# Mutating a minibinder against a Pseudomonas EthD family reductase

A tyrosine presents its aromatic ring from a helix of the target, an EthD family reductase from Pseudomonas. Acidic residues, methionines, a lysine and neighbouring strands fill out the site, which an 83-residue minibinder meets with its first two helices.

Target sequence: MYQIIVLYGVPTDSEAFDQYYKDVHIPLVQKMPHLKSFSVSEGPITIIGGGGPYYRIALLGYEDLKSLEDSQYSSEGMKASMDAANFATGGMTALVMEVKDSLQ

Starting binder sequence: MREISEEELRKLIARFAKTFAAILREEGIELTEEVKEELRSFFKWLFPFLMEARGFKSLSSDPELMDKIADRFLEKLEEVLAQ

The two are predicted to dock like this:
């Protein structure tokens, strides 16, 4: 399983970020093909041990790297990724990794 | 990882250019110099990941080559939009 984790820094206008993210950005992400999961943080993000700050975190899950690649390079995926420029005034970092369930 | 051939590179650049041309046309966005600079930055951010995902050697350690490839992307994008 693969995940993209998107970390957003503190925007210049939190109310503008929240409104745009909810009304425009989330619907764009929801159109992306091959998504197995899509989760977004709510409320303040607590950091244990320091670092940050972060304002919003999104987690996009995919079955495999090929599905992730096909989603990211689709028209819908490129539109969603580019849309970040319209609201991510505090910056954006995207992390891609393979994940395994280690609780077994 | 292996070196990408010129034919393989051309095909990947064309895929990006065709996808962005479709987006620009659908959204009614003109390819101004400001838009080109935004697309250049986005291309340089995402394209190295595409190459690594396909098993090719990463461009992230060669910024001069990455700039030249981004130029080729923008040139191809202009060609596709002119069709």
């Amino acid at each position: 399983m693969y995940q993209i984790i998107v970390l957003y820094g503190v925007p210049t206008d939190s109310e503008a970020f929240d409104q745009y993210y909810k009304d425009v950005h989330i619907p764009l992400v929801q159109k992306m093909p091959h998504l197995k999961s899509f989760s977004v943080s709510e409320g303040p993000i607590t950091i244990i041990g320091g670092g940050g700050p972060y304002y919003r975190i999104a987690l996009l899950g995919y079955e495999d790297l090929k599905s992730l690649e096909d989603s990211q390079y689709s028209s819908e995926g490129m539109k969603a990724s580019m849309d970040a420029a319209n609201f991510a005034t505090g910056g954006m970092t995207a992390l891609v990794m393979e994940v395994k369930d280690s609780l077994q | 990882m292996r070196e990408i051939s010129e034919e393989e590179l051309r095909k990947l650049i064309a895929r990006f250019a065709k996808t962005f041309a479709a987006i620009l046309r659908e959204e009614g966005i003109e390819l101004t110099e400001e838009v080109k600079e935004e697309l250049r930055s986005f291309f340089k951010w995402l394209f190295p990941f595409l190459m690594e995902a396909r098993g090719f050697k990463s461009l992230s350690s060669d910024p001069e080559l990455m700039d030249k490839i981004a130029d080729r992307f923008l040139e191809k994008l202009e060609e596709v939009l002119a069709q």

All structures here are computed, so every effect on binding is a prediction rather than a measurement. Each mutation is made in the working design, the best binder so far, and judged against it.

## p.Ala53Leu

Binder Ala53, in helix 2, rests against target Glu69. With leucine here, the modelled interaction is essentially unchanged, and alanine stays. Leucine reaches target Leu68 and Val96, but binder Phe49 loses Leu68 and binder Phe42 loses target Met78, so gains and losses may cancel.

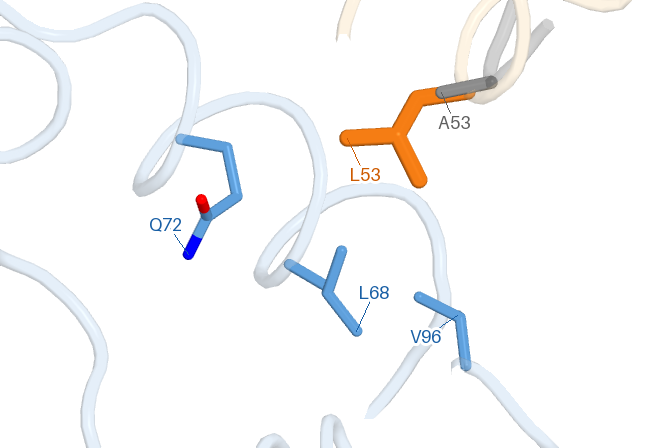
The p.Ala53Leu site, with the old side chain in gray, the new in orange, and target Leu68, Gln72 and Val96 in blue. Each close-up shows one of several predicted models, with close polar atoms joined by dashes; the text goes by what most predictions agree on, which may be fewer bonds.

## p.Leu12His

Leu12, in binder helix 1, has no steady contact with the target. Histidine has a positive predicted effect and enters the working design. It lies against target Tyr73 and hydrogen-bonds to it, which a leucine side chain cannot do. Binder Arg15 also gains a salt bridge to target Asp70, and binder Thr19 a hydrogen bond to the Tyr73 backbone, so the benefit may be spread along the helix.

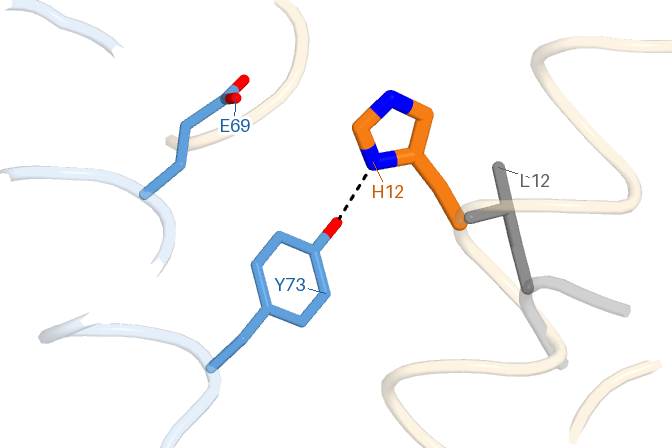
The p.Leu12His mutation beside target Glu69 and Tyr73.

## p.Phe42Ile

Binder Phe42, in helix 2, covers target Met78, Ser81 and Met82. Isoleucine makes the modelled interaction far weaker and is not kept. This design has no reliable pose, so its contacts cannot be read; plausibly, a short, branched side chain cannot span the surface that the ring covers.

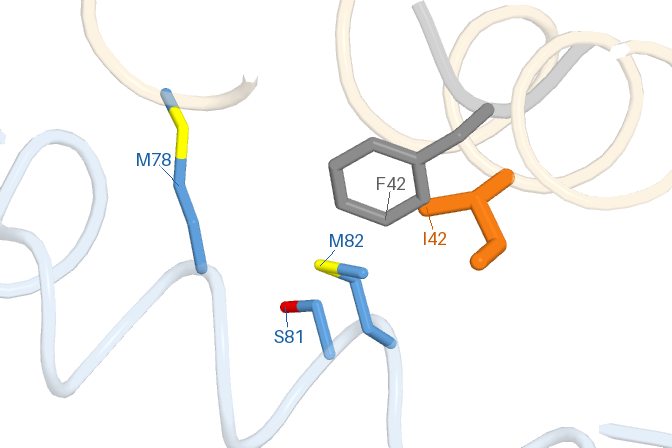
The p.Phe42Ile mutation with target Met78, Ser81 and Met82.

## p.Phe20Met

From helix 1, binder Phe20 touches target Met78 and Met82. With methionine, the modelled interaction gets much stronger, and the mutation is carried forward. Met20 touches only Met82, while binder Thr19 gains target Ser74 and binder Ile23 gains Met82. A flexible chain may let its neighbours settle more closely than a rigid ring allows.

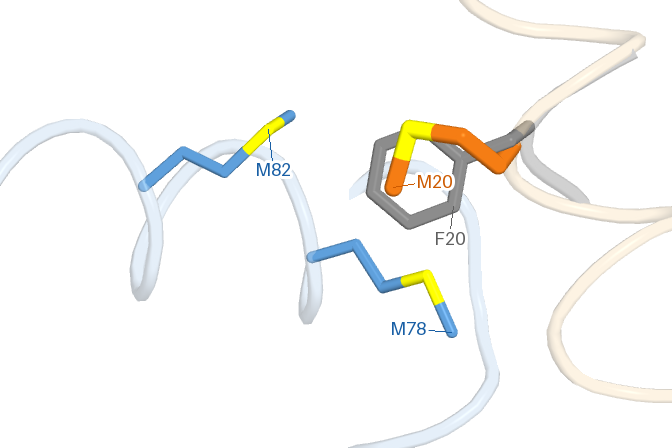
The p.Phe20Met mutation beside target Met78 and Met82.

## p.Phe47His

Binder Phe47, in helix 2, only grazes target Tyr73. The predicted effect of histidine is negative, so phenylalanine remains. Histidine is just as marginal to the interface, and the contacts do not explain the loss.

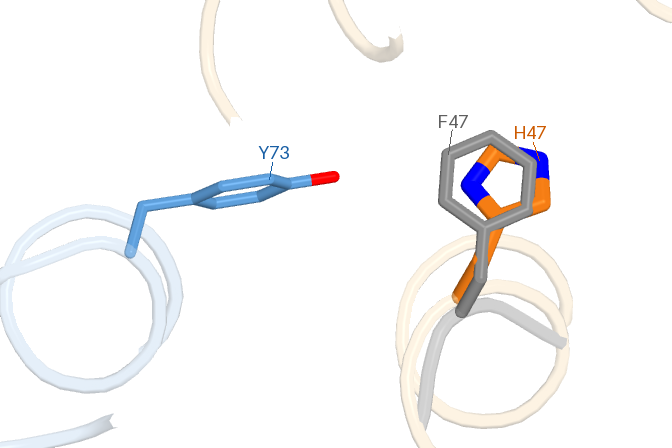
The p.Phe47His mutation near target Tyr73.

## p.Leu50His

Binder Leu50, also in helix 2, sits against target Gln72 and Tyr73. Histidine weakens the modelled interaction and is set aside. It touches target Glu69 and Tyr73, but binder His12 loses its hydrogen bond, and binder Phe49 trades target Ile4 and Ala94 for Leu68. A polar ring seems to fit poorly here, unsettling other contacts.

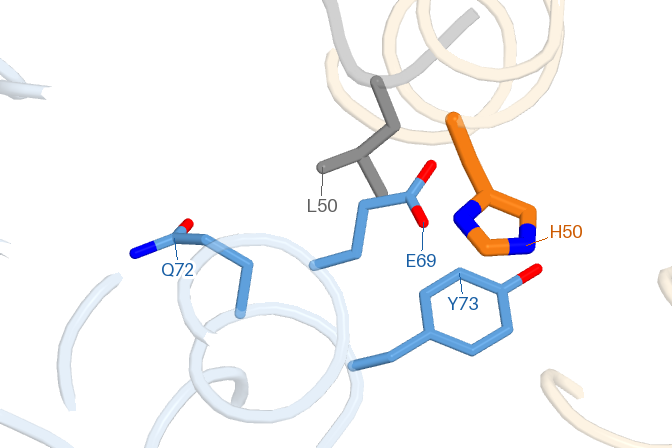
The p.Leu50His mutation with target Glu69, Gln72 and Tyr73.

## p.Trp45Phe

Trp45, in binder helix 2, meets target Ser81 and Met92. Phenylalanine is predicted to be about neutral, and the working design keeps tryptophan. The smaller ring retains Met92 alone, suggesting that the contact with Ser81 adds little from this position.

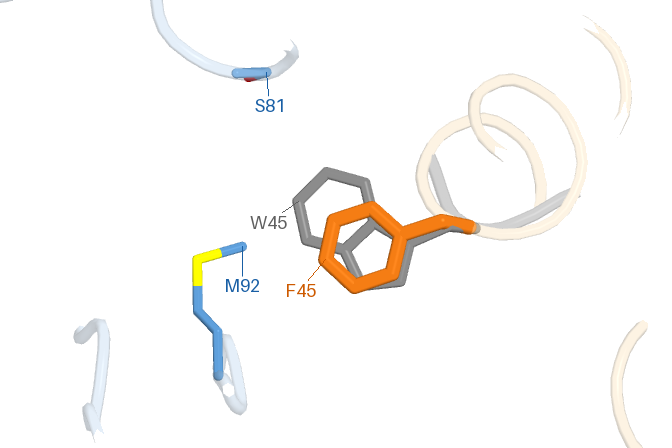
The p.Trp45Phe mutation beside target Ser81 and Met92.

## p.Ile23Asn

Binder Ile23, in helix 1, lies against target Ser75, Lys79 and Met82. Asparagine has a negative predicted effect, so isoleucine stays. The amide hydrogen-bonds to the side chain and backbone of Ser75 but leaves Lys79 and Met82. Those bonds probably fail to repay the lost nonpolar contact and the cost of stripping water from an amide.

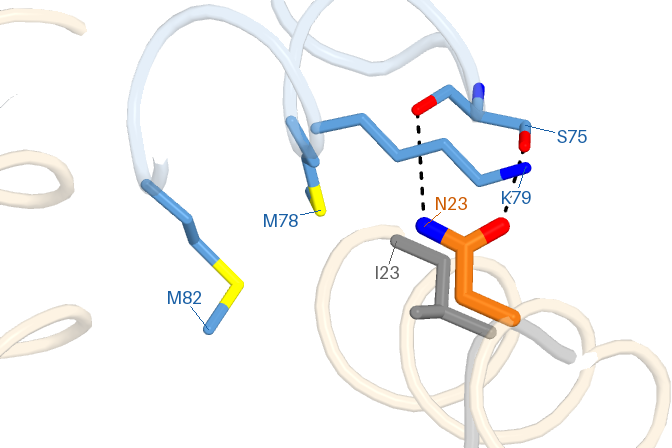
The p.Ile23Asn mutation among target Ser75, Met78, Lys79 and Met82.

## p.Glu26Asp

Binder Glu26, in helix 1, forms a salt bridge with target Lys79. Shortening it to aspartate leaves the modelled interaction about the same, and glutamate is retained. The bridge survives, so charge appears to matter more than reach.

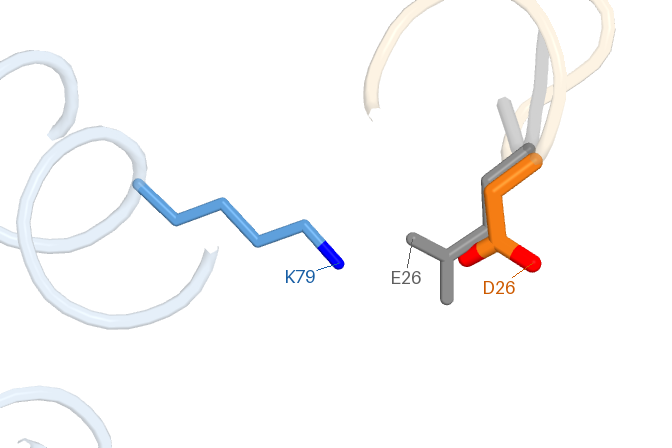
The p.Glu26Asp mutation beside target Lys79.

## p.Phe47Trp

This design enlarges binder Phe47, which scarcely reaches target Tyr73, to tryptophan. The modelled interaction gets weaker, and the mutation is dropped. Tryptophan makes equally little contact, leaving the result unexplained. Since histidine also loses ground, phenylalanine may suit the binder's own packing.

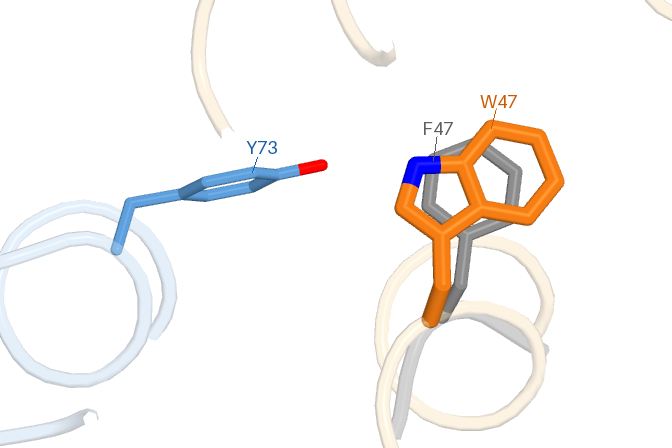
The p.Phe47Trp mutation near target Tyr73.

## p.Phe16Leu

Phe16, in binder helix 1, contacts target Tyr73 and Met78. The predicted effect of leucine is strongly negative, and the ring is kept. Leucine still reaches both residues, so the list of partners hardly accounts for the loss. A broad, flat ring probably fits them more closely.

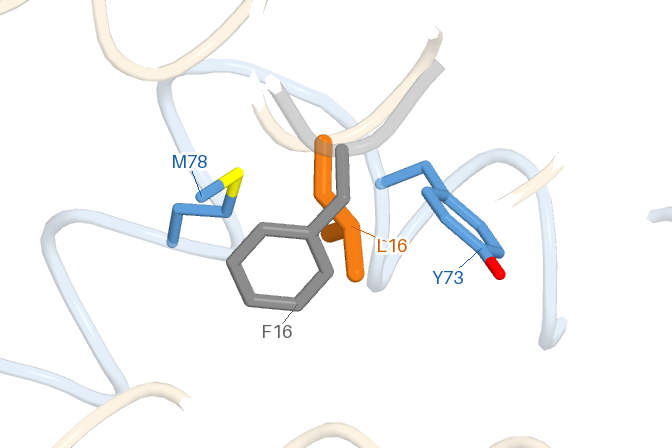
The p.Phe16Leu mutation with target Tyr73 and Met78.

## p.Phe42Met

Methionine now replaces binder Phe42 over target Met78, Ser81 and Met82. The modelled interaction becomes much weaker, leaving the working design as it is. Met42 holds only Met82, and binder Thr19 loses target Ser74 and Ser75. Together with the isoleucine design, this suggests that hydrophobicity is insufficient without the ring's shape.

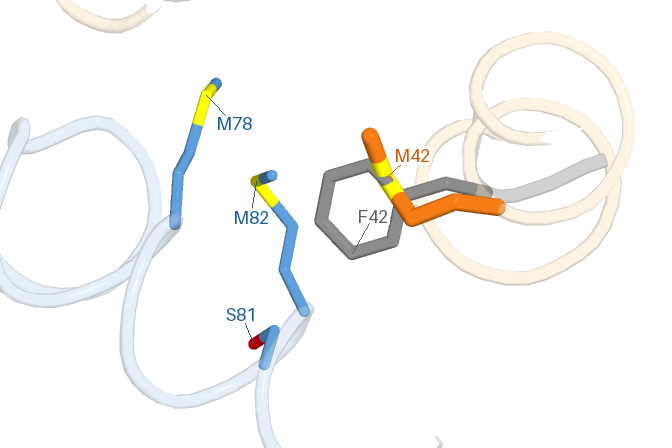
The p.Phe42Met mutation with target Met78, Ser81 and Met82.

## p.Arg15Lys

Binder Arg15, in helix 1, forms a salt bridge with target Asp70 and leans on target Tyr73. Lysine gives a weaker modelled interaction and is not adopted. It keeps Tyr73 but loses the bridge, and binder Thr19 loses its hydrogen bond to the target backbone. Arginine's longer reach and flat guanidinium group apparently supply something that charge alone does not.

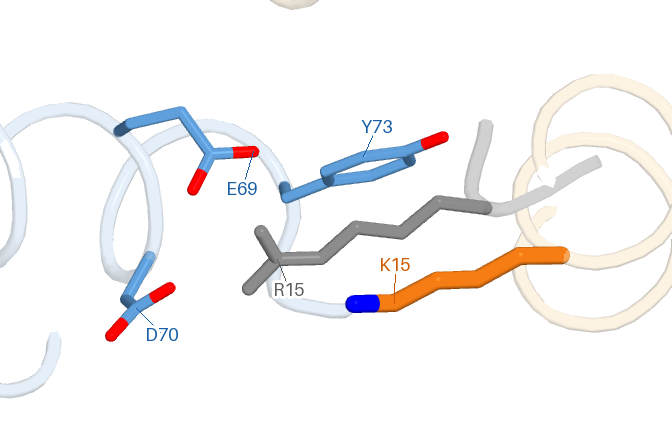
The p.Arg15Lys mutation beside target Glu69, Asp70 and Tyr73.

## p.Leu46Lys

Leu46, in binder helix 2, just brushes target Gln72. Lysine strengthens the modelled interaction and joins the working design. It lies along target Gln72 and Ser81 and hydrogen-bonds to both, while binder Met20 gains target Met78. A long chain ending in a hydrogen-bond donor likely suits these polar residues, outweighing binder Thr19's lost contacts with target Ser74 and Ser75.

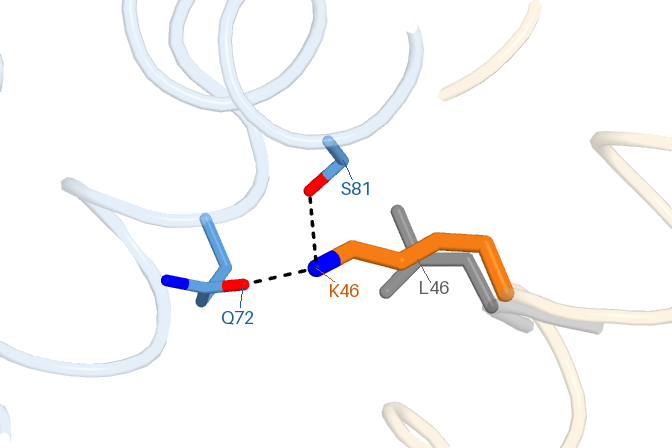
The p.Leu46Lys mutation with target Gln72 and Ser81.

## p.Lys46Asn

Binder Lys46, hydrogen-bonded to target Gln72 and Ser81, next becomes asparagine. The predicted effect is negative, so lysine stays. Asparagine only skims Ser81, and binder Met20 loses target Met78. Like leucine, it is probably too short to engage this patch, even though it is polar.

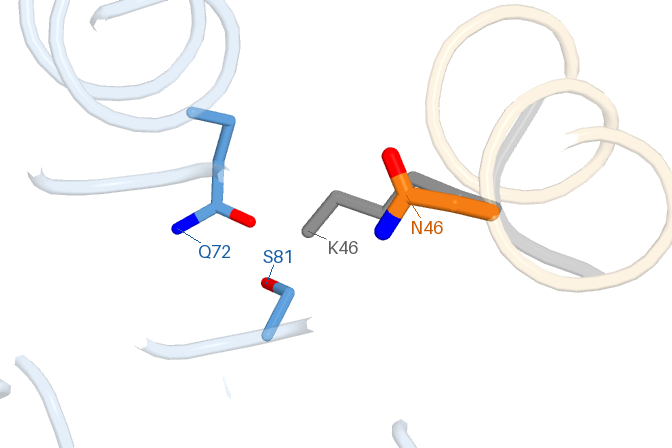
The p.Lys46Asn mutation with target Gln72 and Ser81.

## p.Phe16Val

Valine takes the place of binder Phe16 against target Tyr73 and Met78. A far weaker modelled interaction results, and phenylalanine is retained. Valine touches the same partners, although binder Met20 loses Met78 and binder Lys46 no longer lies against target Gln72. As with leucine, a smaller aliphatic group seems unable to replace the aromatic face.

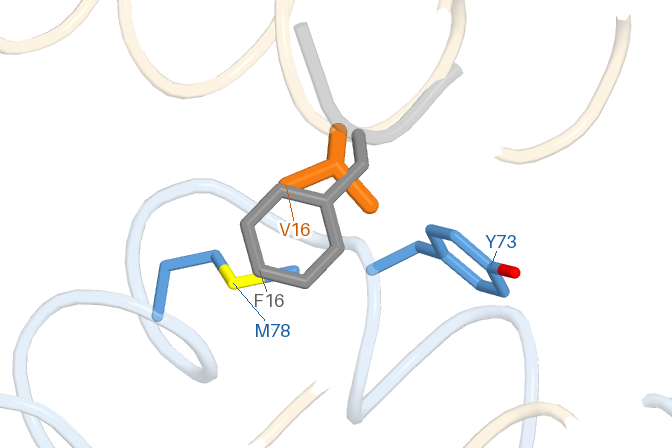
The p.Phe16Val mutation with target Tyr73 and Met78.

## p.Arg15His

In the working design, binder Arg15 now forms salt bridges with target Glu69 and Asp70 while resting on Tyr73. Histidine has a large negative predicted effect and is discarded. It preserves only the Tyr73 contact. Shorter and mostly uncharged at neutral pH, it presumably lacks both the reach and the charge for this acidic patch, whereas lysine at least keeps the charge.

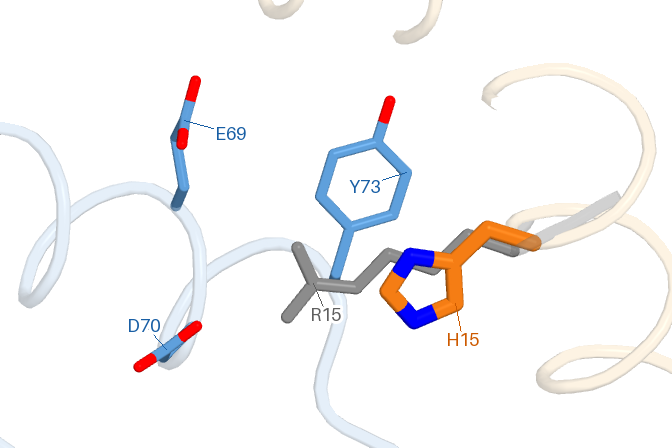
The p.Arg15His mutation beside target Glu69, Asp70 and Tyr73.

## p.Ile23Tyr

Binder Ile23, touching target Ser75, Lys79 and Met82, is exchanged for tyrosine. The modelled interaction gets much weaker, and isoleucine remains. Tyrosine keeps Lys79 and Met82 but loses Ser75, and the salt bridge from binder Glu26 to Lys79 disappears. The bulky ring may crowd that lysine away from its partner.

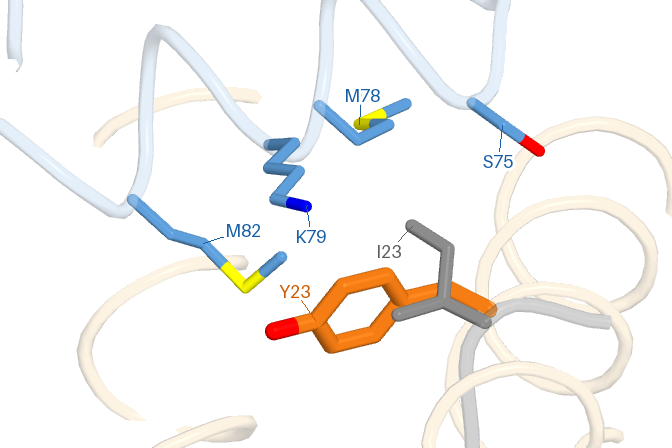
The p.Ile23Tyr mutation among target Ser75, Met78, Lys79 and Met82.

## p.Leu12His/p.Phe20Met/p.Leu46Lys

The best design overall combines these three mutations. Its modelled interaction is far stronger than that of the starting binder, and its interface is predicted with confidence.

Final binder sequence: MREISEEELRKHIARFAKTMAAILREEGIELTEEVKEELRSFFKWKFPFLMEARGFKSLSSDPELMDKIADRFLEKLEEVLAQ

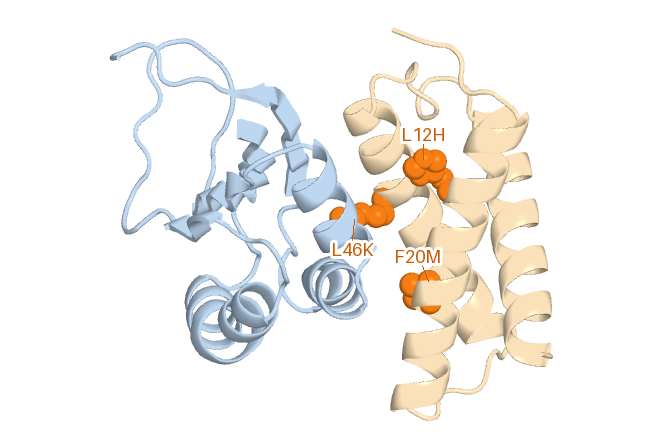
The whole final complex, with the target in pale blue, the binder in pale orange and the side chains of p.Leu12His/p.Phe20Met/p.Leu46Lys as orange spheres.

## What this target wants from a binder

The predictions favor a closely fitted nonpolar centre over target Tyr73, Met78 and Met82. On the binder, this means phenylalanine at positions 16 and 42, flexible methionine at 20, and medium-sized aliphatic residues at 23 and 50. Binder Trp45 and Phe49 extend the interface onto the target's strands, with phenylalanine serving about equally at 45.

Around that centre, they favor polar side chains that can reach a partner: binder His12 for target Tyr73, binder Arg15 for target Glu69 and Asp70, and binder Lys46 for target Gln72 and Ser81. Either acidic residue at binder position 26 pairs with target Lys79. Binder Thr19, Glu27 and Arg54 add further polar contacts, although they, like Phe49, are not tested by mutation.

The binder changes that the predictions disfavor are replacing the rings at 16 or 42 with nonaromatic chains, shortening residues 15 or 46, and placing asparagine or tyrosine at 23 or histidine at 50. They also favor leaving binder Phe47 alone, a reminder that a residue can matter while making almost no contact with the target.